The starting design is a 74-residue minibinder that sits against phosphopantetheine adenylyltransferase from Bacteroidales, meeting it with three strands and a loop.

Target sequence: MKRKALFPGSFDPFTAGHLNILRRALTMFDEIVIAVGVNQDKRGFFSMDQRMDIIRQAVRGMDGIEIIKYDNLTIDTCRELGIAHIIRGVRNMLDFENERAIADANRRLAPEIETIIIPTAQEFAHISSSAVRDILKHKGDTSLFLPEGVVLPDRDA

Starting binder sequence: MKNKEDMKILKVIEDMDDDLFIIFEYRGRVYVYHAGSSEESMRSALRFFRRNAMEEQFRRLEREVEEIIRKARQ

In silico complex, binder last:
Amino acid sequence: MKRKALFPGSFDPFTAGHLNILRRALTMFDEIVIAVGVNQDKRGFFSMDQRMDIIRQAVRGMDGIEIIKYDNLTIDTCRELGIAHIIRGVRNMLDFENERAIADANRRLAPEIETIIIPTAQEFAHISSSAVRDILKHKGDTSLFLPEGVVLPDRDA
Amino acid sequence: MKNKEDMKILKVIEDMDDDLFIIFEYRGRVYVYHAGSSEESMRSALRFFRRNAMEEQFRRLEREVEEIIRKARQ
């Protein structure tokens, strides 16, 4: 019997910090479904296709990973897929307090679904999608913030 | 929706990716609104809560989210 968990987020873009969490989750689960969130009224910094391509690059050669898009409540996606565990990452205590509040809210809606919170390794604590986007806005080098070998698409058109 | 007094905005939070989440209660149930990380998605969240929350609740939310948007523009 394979154990599955959902790893939801905007991933705009997927970063080295996300990869760290994913690798840690794979020590506990046989399969991870990376679920990329859609906002009906908004386009992100990268398009949905771009965000999914970045994730595919980041995880190439890894087993046990599926990548989907979703546009409903995270708990509803869990229910549709038969998944009872949500993976979330935190960098520090402030992130933990925030993720605890989200997890508590989700538990009220779906008591059968449990959130597992994984602290990032200390060397990744400074990495975030917003840091990558900020560096891109200033035409800087993002390579230290991204999984090895990831090439970001051109955003200037 | 029709009964704006039925909504209570509980908390505005950011995750490790600076995605914005708004936790609210409506008719005794708690919901999580995922407002994303872009200015466009955060403004969509503000439009949703402007339509559905009491003025005082919305104004408090608006101040927090506009500050986040302003920081993101830098």

None of these binders has been made or assayed, so all structures and outcomes are computed predictions.

The binder's Ile13, Phe21, Ile23 and Val30 lie along a target helix, covering Asn98, Ala101, Ile102, Ala105 and Arg108. Beside this hydrophobic face runs a mostly acidic binder segment. Its Asp15 forms a salt bridge with target Arg88, and its Met16 rests on target Gly89 and Arg91. Its Asp17, Asp18 and Asp19 hydrogen-bond to target His18, Ser130 and Ser10, respectively.

## Round 1: Gln74→Met

Gln74→Met is predicted to be neutral. Neither side chain makes lasting contact with the target from the binder's C-terminus, and Gln74 stays.

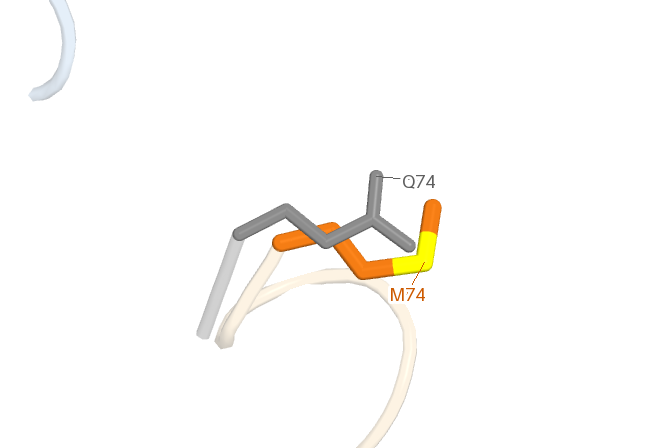
Gln74→Met, with the old side chain gray and the new one orange; target residues, blue in other close-ups, are too distant to appear. Here and below, any dashes link polar atoms that lie close in one sampled model; the description keeps to bonds found in a majority of the models.

## Round 2: Glu14→Gln

With Glu14→Gln, the binder ranks better and becomes the working design. This first-strand residue hydrogen-bonds to target Asn98 through its backbone both before and after, so the contact does not explain the gain. Removing a negative charge beside a run of aspartates may help.

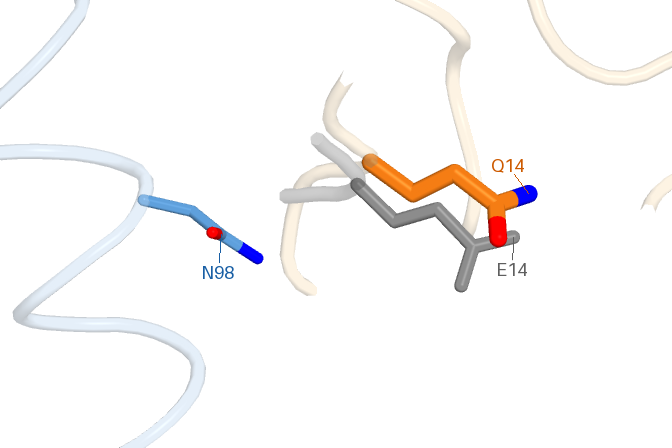
Glu14→Gln beside target Asn98.

## Round 3: Met16→Glu

Met16→Glu scores below the working design and is dropped. Glutamate in this loop still lies against target Gly89, but loses methionine's packing and backbone hydrogen bond with target Arg91. Binder Asp17 also stops resting on target Ser129, and binder Ser37 loses its hydrogen bond to target Arg133. A flexible, nonpolar side chain seems to seat the loop better than an acid, even next to an arginine.

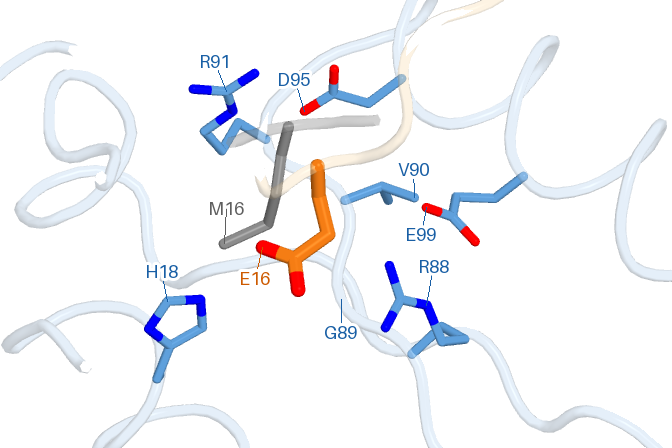
Met16→Glu among target residues including Arg88, Gly89 and Arg91.

## Round 4: Tyr31→Ser

Tyr31→Ser leaves the ranking about where it is. Tyrosine on the third strand only grazes target Leu109, and serine is just as marginal against target Leu73 and Leu109. The ring appears to contribute little to the interface at this stage. The working design keeps Tyr31.

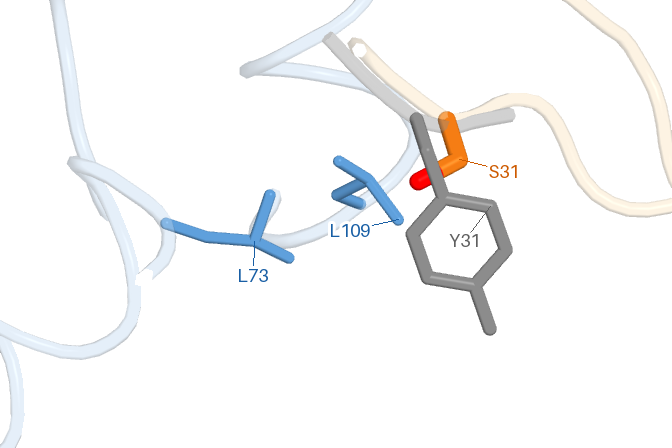
Tyr31→Ser with target Leu73 and Leu109.

## Round 5: Asp18→Pro

By the model, Asp18→Pro makes the design far less likely to bind. Aspartate on the second strand fits against target Ser130 and hydrogen-bonds to it, while the proline variant cannot be placed reliably on the target. Proline removes the carboxylate and restricts the backbone, and either could matter. Asp18 stays.

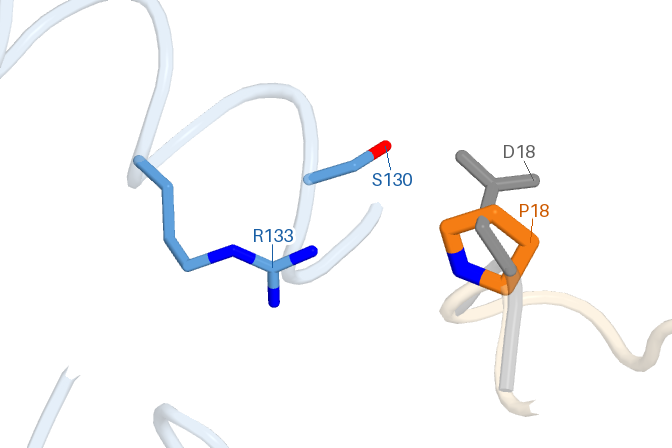
Asp18→Pro with target Ser130 and Arg133.

## Round 6: Asp17→Arg

Asp17→Arg ranks far worse and is discarded. In the working design, this loop aspartate nestles against target Ser129, hydrogen-bonding to its side chain and backbone as well as to target His18. With arginine, no dependable binding geometry emerges. A long cation is probably a poor substitute for a compact hydrogen-bond acceptor.

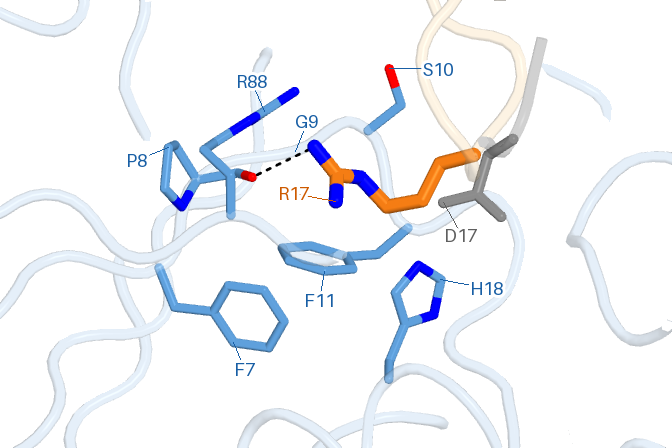
Asp17→Arg with target residues including Ser10, His18 and Arg88.

## Round 7: Asp17→Ser

The mutation Asp17→Ser is predicted to be deleterious. Serine keeps the hydrogen bond to target His18 but loses the contacts with target Ser129, perhaps because one short hydroxyl cannot serve both partners. A new hydrogen bond from binder His34 to target Tyr70 does not make up the difference, and Asp17 remains.

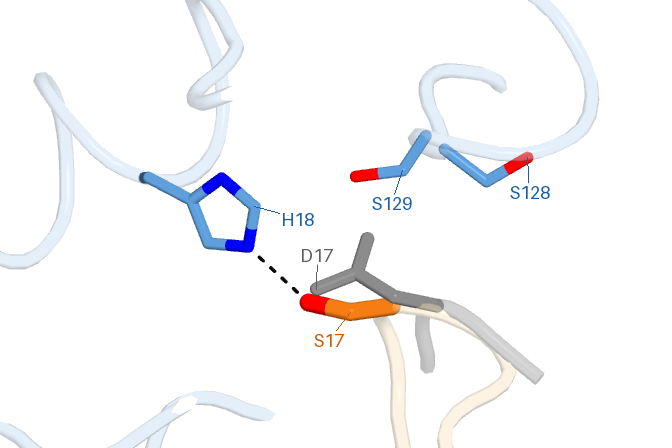
Asp17→Ser near target His18, Ser128 and Ser129.

## Round 8: Asp17→Asn

Asp17→Asn scores far below the working design and is set aside. Where aspartate links target His18 and Ser129, asparagine leaves the binder's placement uncertain. The two are nearly the same size, which suggests that the charge or the paired acceptor oxygens matter. Why asparagine fares worse than serine is unclear.

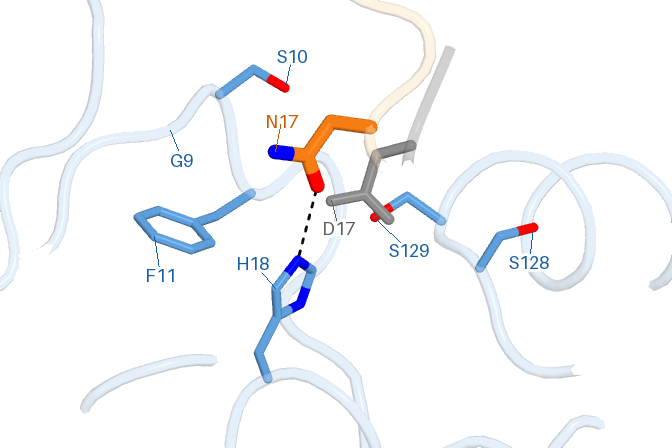
Asp17→Asn with target residues including Ser10, His18 and Ser129.

## Round 9: Asp18→Leu

Asp18→Leu is predicted to be strongly deleterious, so the aspartate is retained. Leucine's side chain cannot reproduce the hydrogen bond to target Ser130, and the model finds no convincing way to seat the variant. Since leucine lacks proline's backbone restriction, losing the small, polar acid is the simplest explanation for both results.

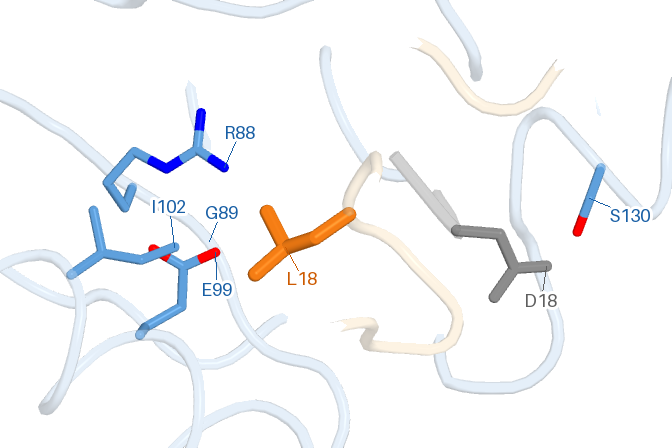
Asp18→Leu overlaid on the working design's pose, with target residues including Arg88, Glu99 and Ser130.

## Round 10: Glu40→Asp

Glu40→Asp scores about level with the working design and is not adopted. From the binder's first helix, glutamate lies against target Arg43 and forms a salt bridge with it, whereas the shorter aspartate hardly reaches. That ion pair apparently adds little.

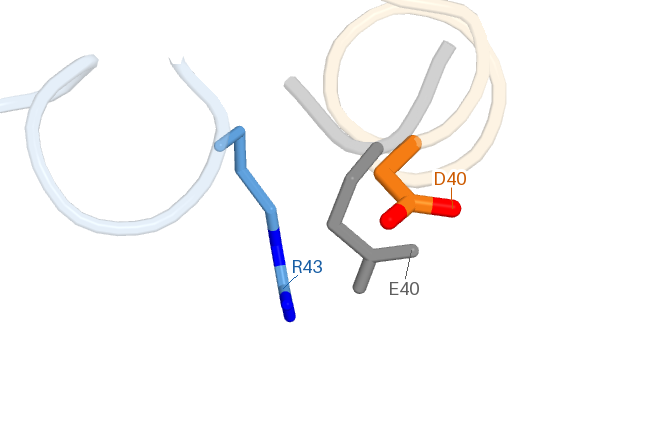
Glu40→Asp opposite target Arg43.

## Round 11: Asp17→Tyr

A binder carrying Asp17→Tyr is less likely to bind, by the model. Tyrosine leans on target Gly17 and His18 and hydrogen-bonds to that glycine's backbone, while binder Ser37 gains a backbone hydrogen bond to target Arg133. Aspartate's hydrogen bonds to target His18 and Ser129 are gone, however, and seem to be worth more than their replacements. Asp17 is kept.

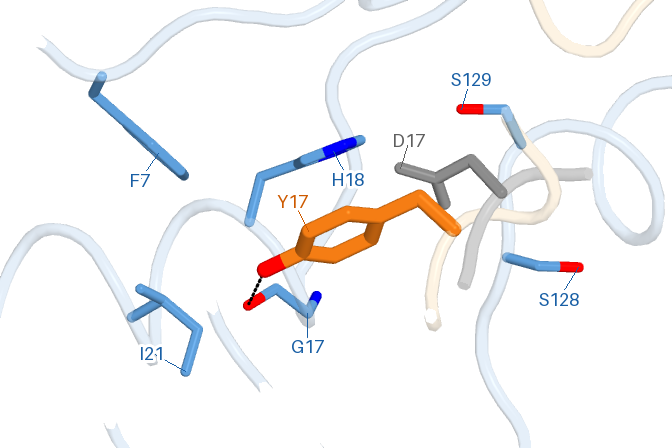
Asp17→Tyr among target residues including Gly17, His18 and Ser129.

## Round 12: Val30→Pro

Val30→Pro scores above the working design and is carried forward. Like valine, proline sits against target Ala105 and Arg108. The new contacts come from its third-strand neighbours, as binder Arg29 settles onto target Leu109 and binder Val32 onto target Ile102. Proline often disrupts strands, but here it may hold the backbone in a shape that suits the target helix.

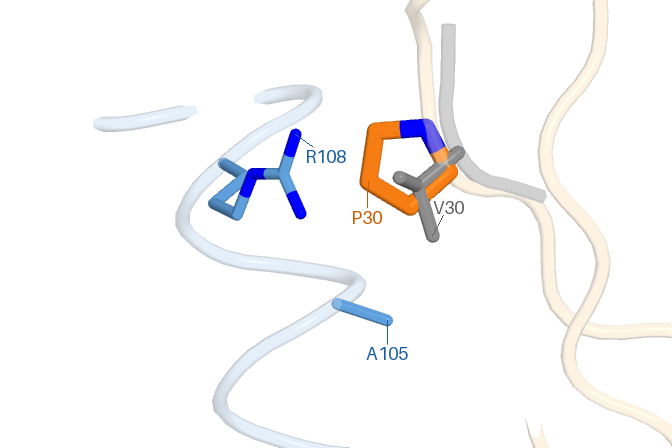
Val30→Pro against target Ala105 and Arg108.

## Round 13: Arg29→Leu

Arg29→Leu is predicted to be beneficial and joins the working design. Both side chains reach from the third strand to target Leu109, but leucine plausibly makes a better partner for that nonpolar surface than charged arginine. The gain comes even though binder Glu40 loses its salt bridge to target Arg43.

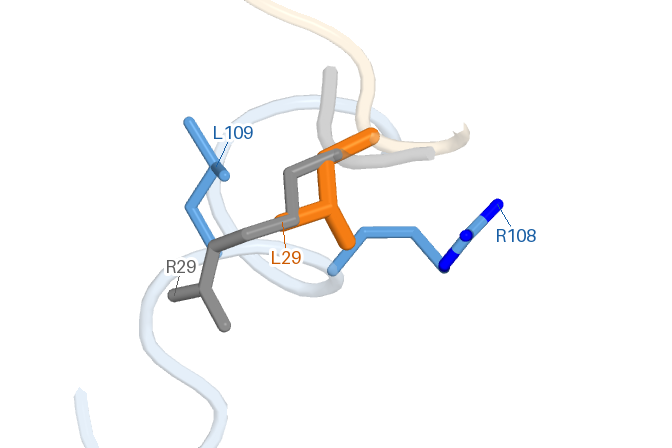
Arg29→Leu next to target Arg108 and Leu109.

## Round 14: Ile23→Met

With Ile23→Met, the design ranks worse, and isoleucine stays. In the working design, this second-strand residue touches both Ala101 and Ile102 of the target, but methionine keeps only Ala101. Both side chains are hydrophobic, so the branched shape probably accounts for the better fit.

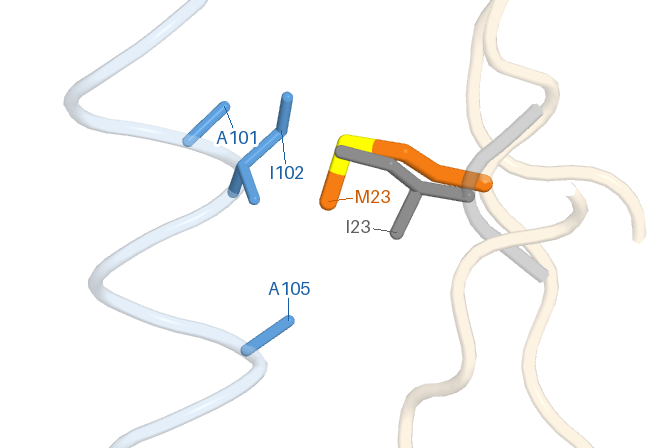
Ile23→Met facing target Ala101, Ile102 and Ala105.

## Round 15: Asp15→Met

Asp15→Met ranks far worse and is rejected. Aspartate on the first strand pairs with target Arg88 while sitting close to the like charge of target Glu99. Methionine avoids that repulsion and lies along target Asn98 and Glu99, but gives up the salt bridge.

Neighbouring contacts shift too. Binder Met16 trades target Gly89 for Asp95, and binder Asp17 loses its hydrogen bonds to target His18 and the Ser129 backbone, although binder Asp18 gains a salt bridge to target Arg133. The pairing with Arg88 may therefore position the whole segment.

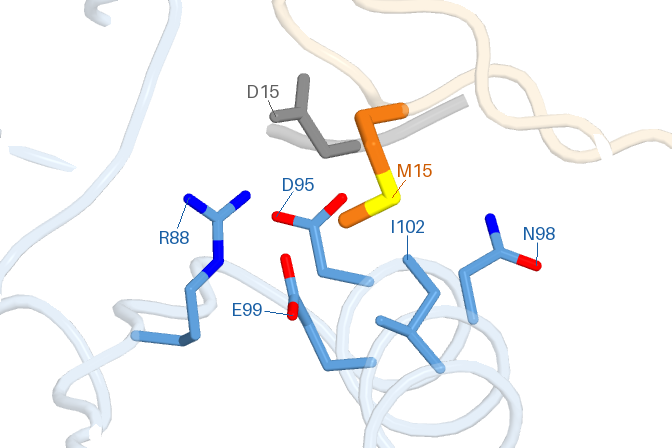
Asp15→Met with target residues including Arg88, Asn98 and Glu99.

## Round 16: Glu40→Asp

Glu40→Asp, now in a design carrying Leu29 and Pro30, is again predicted to be neutral. Glutamate rests on target Arg43 without a salt bridge, and aspartate only brushes it. This contact seems dispensable in both backgrounds, and the working design is unchanged.

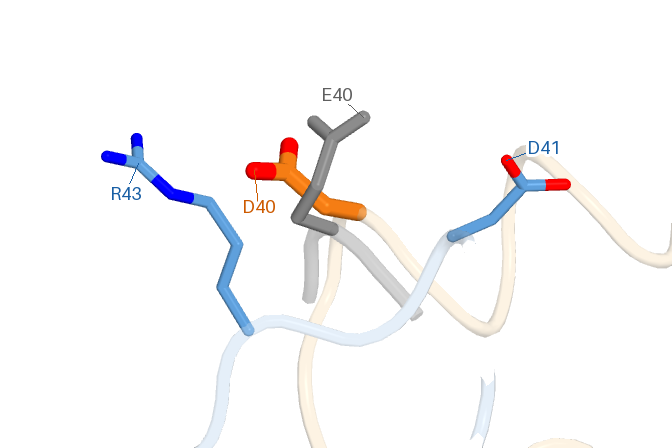
Glu40→Asp near target Asp41 and Arg43.

## The resulting design

The best design of the series carries Glu14→Gln, Arg29→Leu and Val30→Pro. It ranks far better than the start, and its interface is predicted with confidence.

Final binder sequence: MKNKEDMKILKVIQDMDDDLFIIFEYRGLPYVYHAGSSEESMRSALRFFRRNAMEEQFRRLEREVEEIIRKARQ

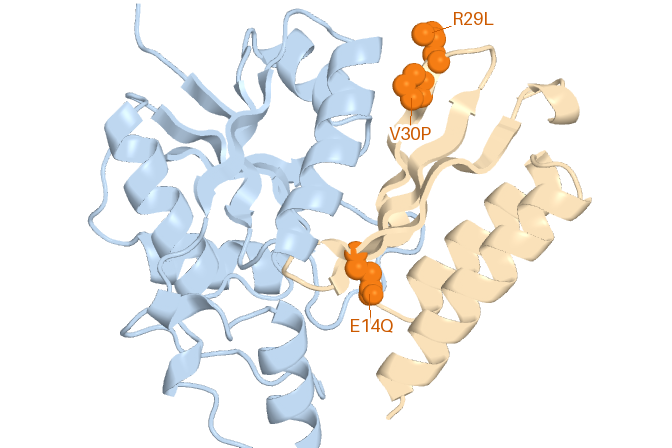
The whole final complex, with the target pale blue, the binder pale orange and the side chains that differ from the start as orange spheres.

## What this target wants

The predictions favor a binder with precisely placed aspartates: Asp15 against target Arg88, Asp17 between target His18 and Ser129, and Asp18 on target Ser130. Every replacement tried at these positions ranks worse, most by a wide margin. The preference for acid is local, since neutral glutamine at binder position 14 and methionine at 16 both score above glutamate.

Along the target helix from Asn98 to Leu109, the predictions favor well-fitted nonpolar side chains on the binder: branched isoleucine at 23, leucine at 29 and proline at 30. Binder Ile13, Phe21 and Val32 also pack there, though no round varies them. The substitutions tried at binder positions 31, 40 and 74 make little difference.

By the model, the changes to avoid are replacing the aspartates at 15, 17 and 18, putting an acid at 16, and assuming that a similar side chain will do, as with asparagine at 17 or methionine at 23.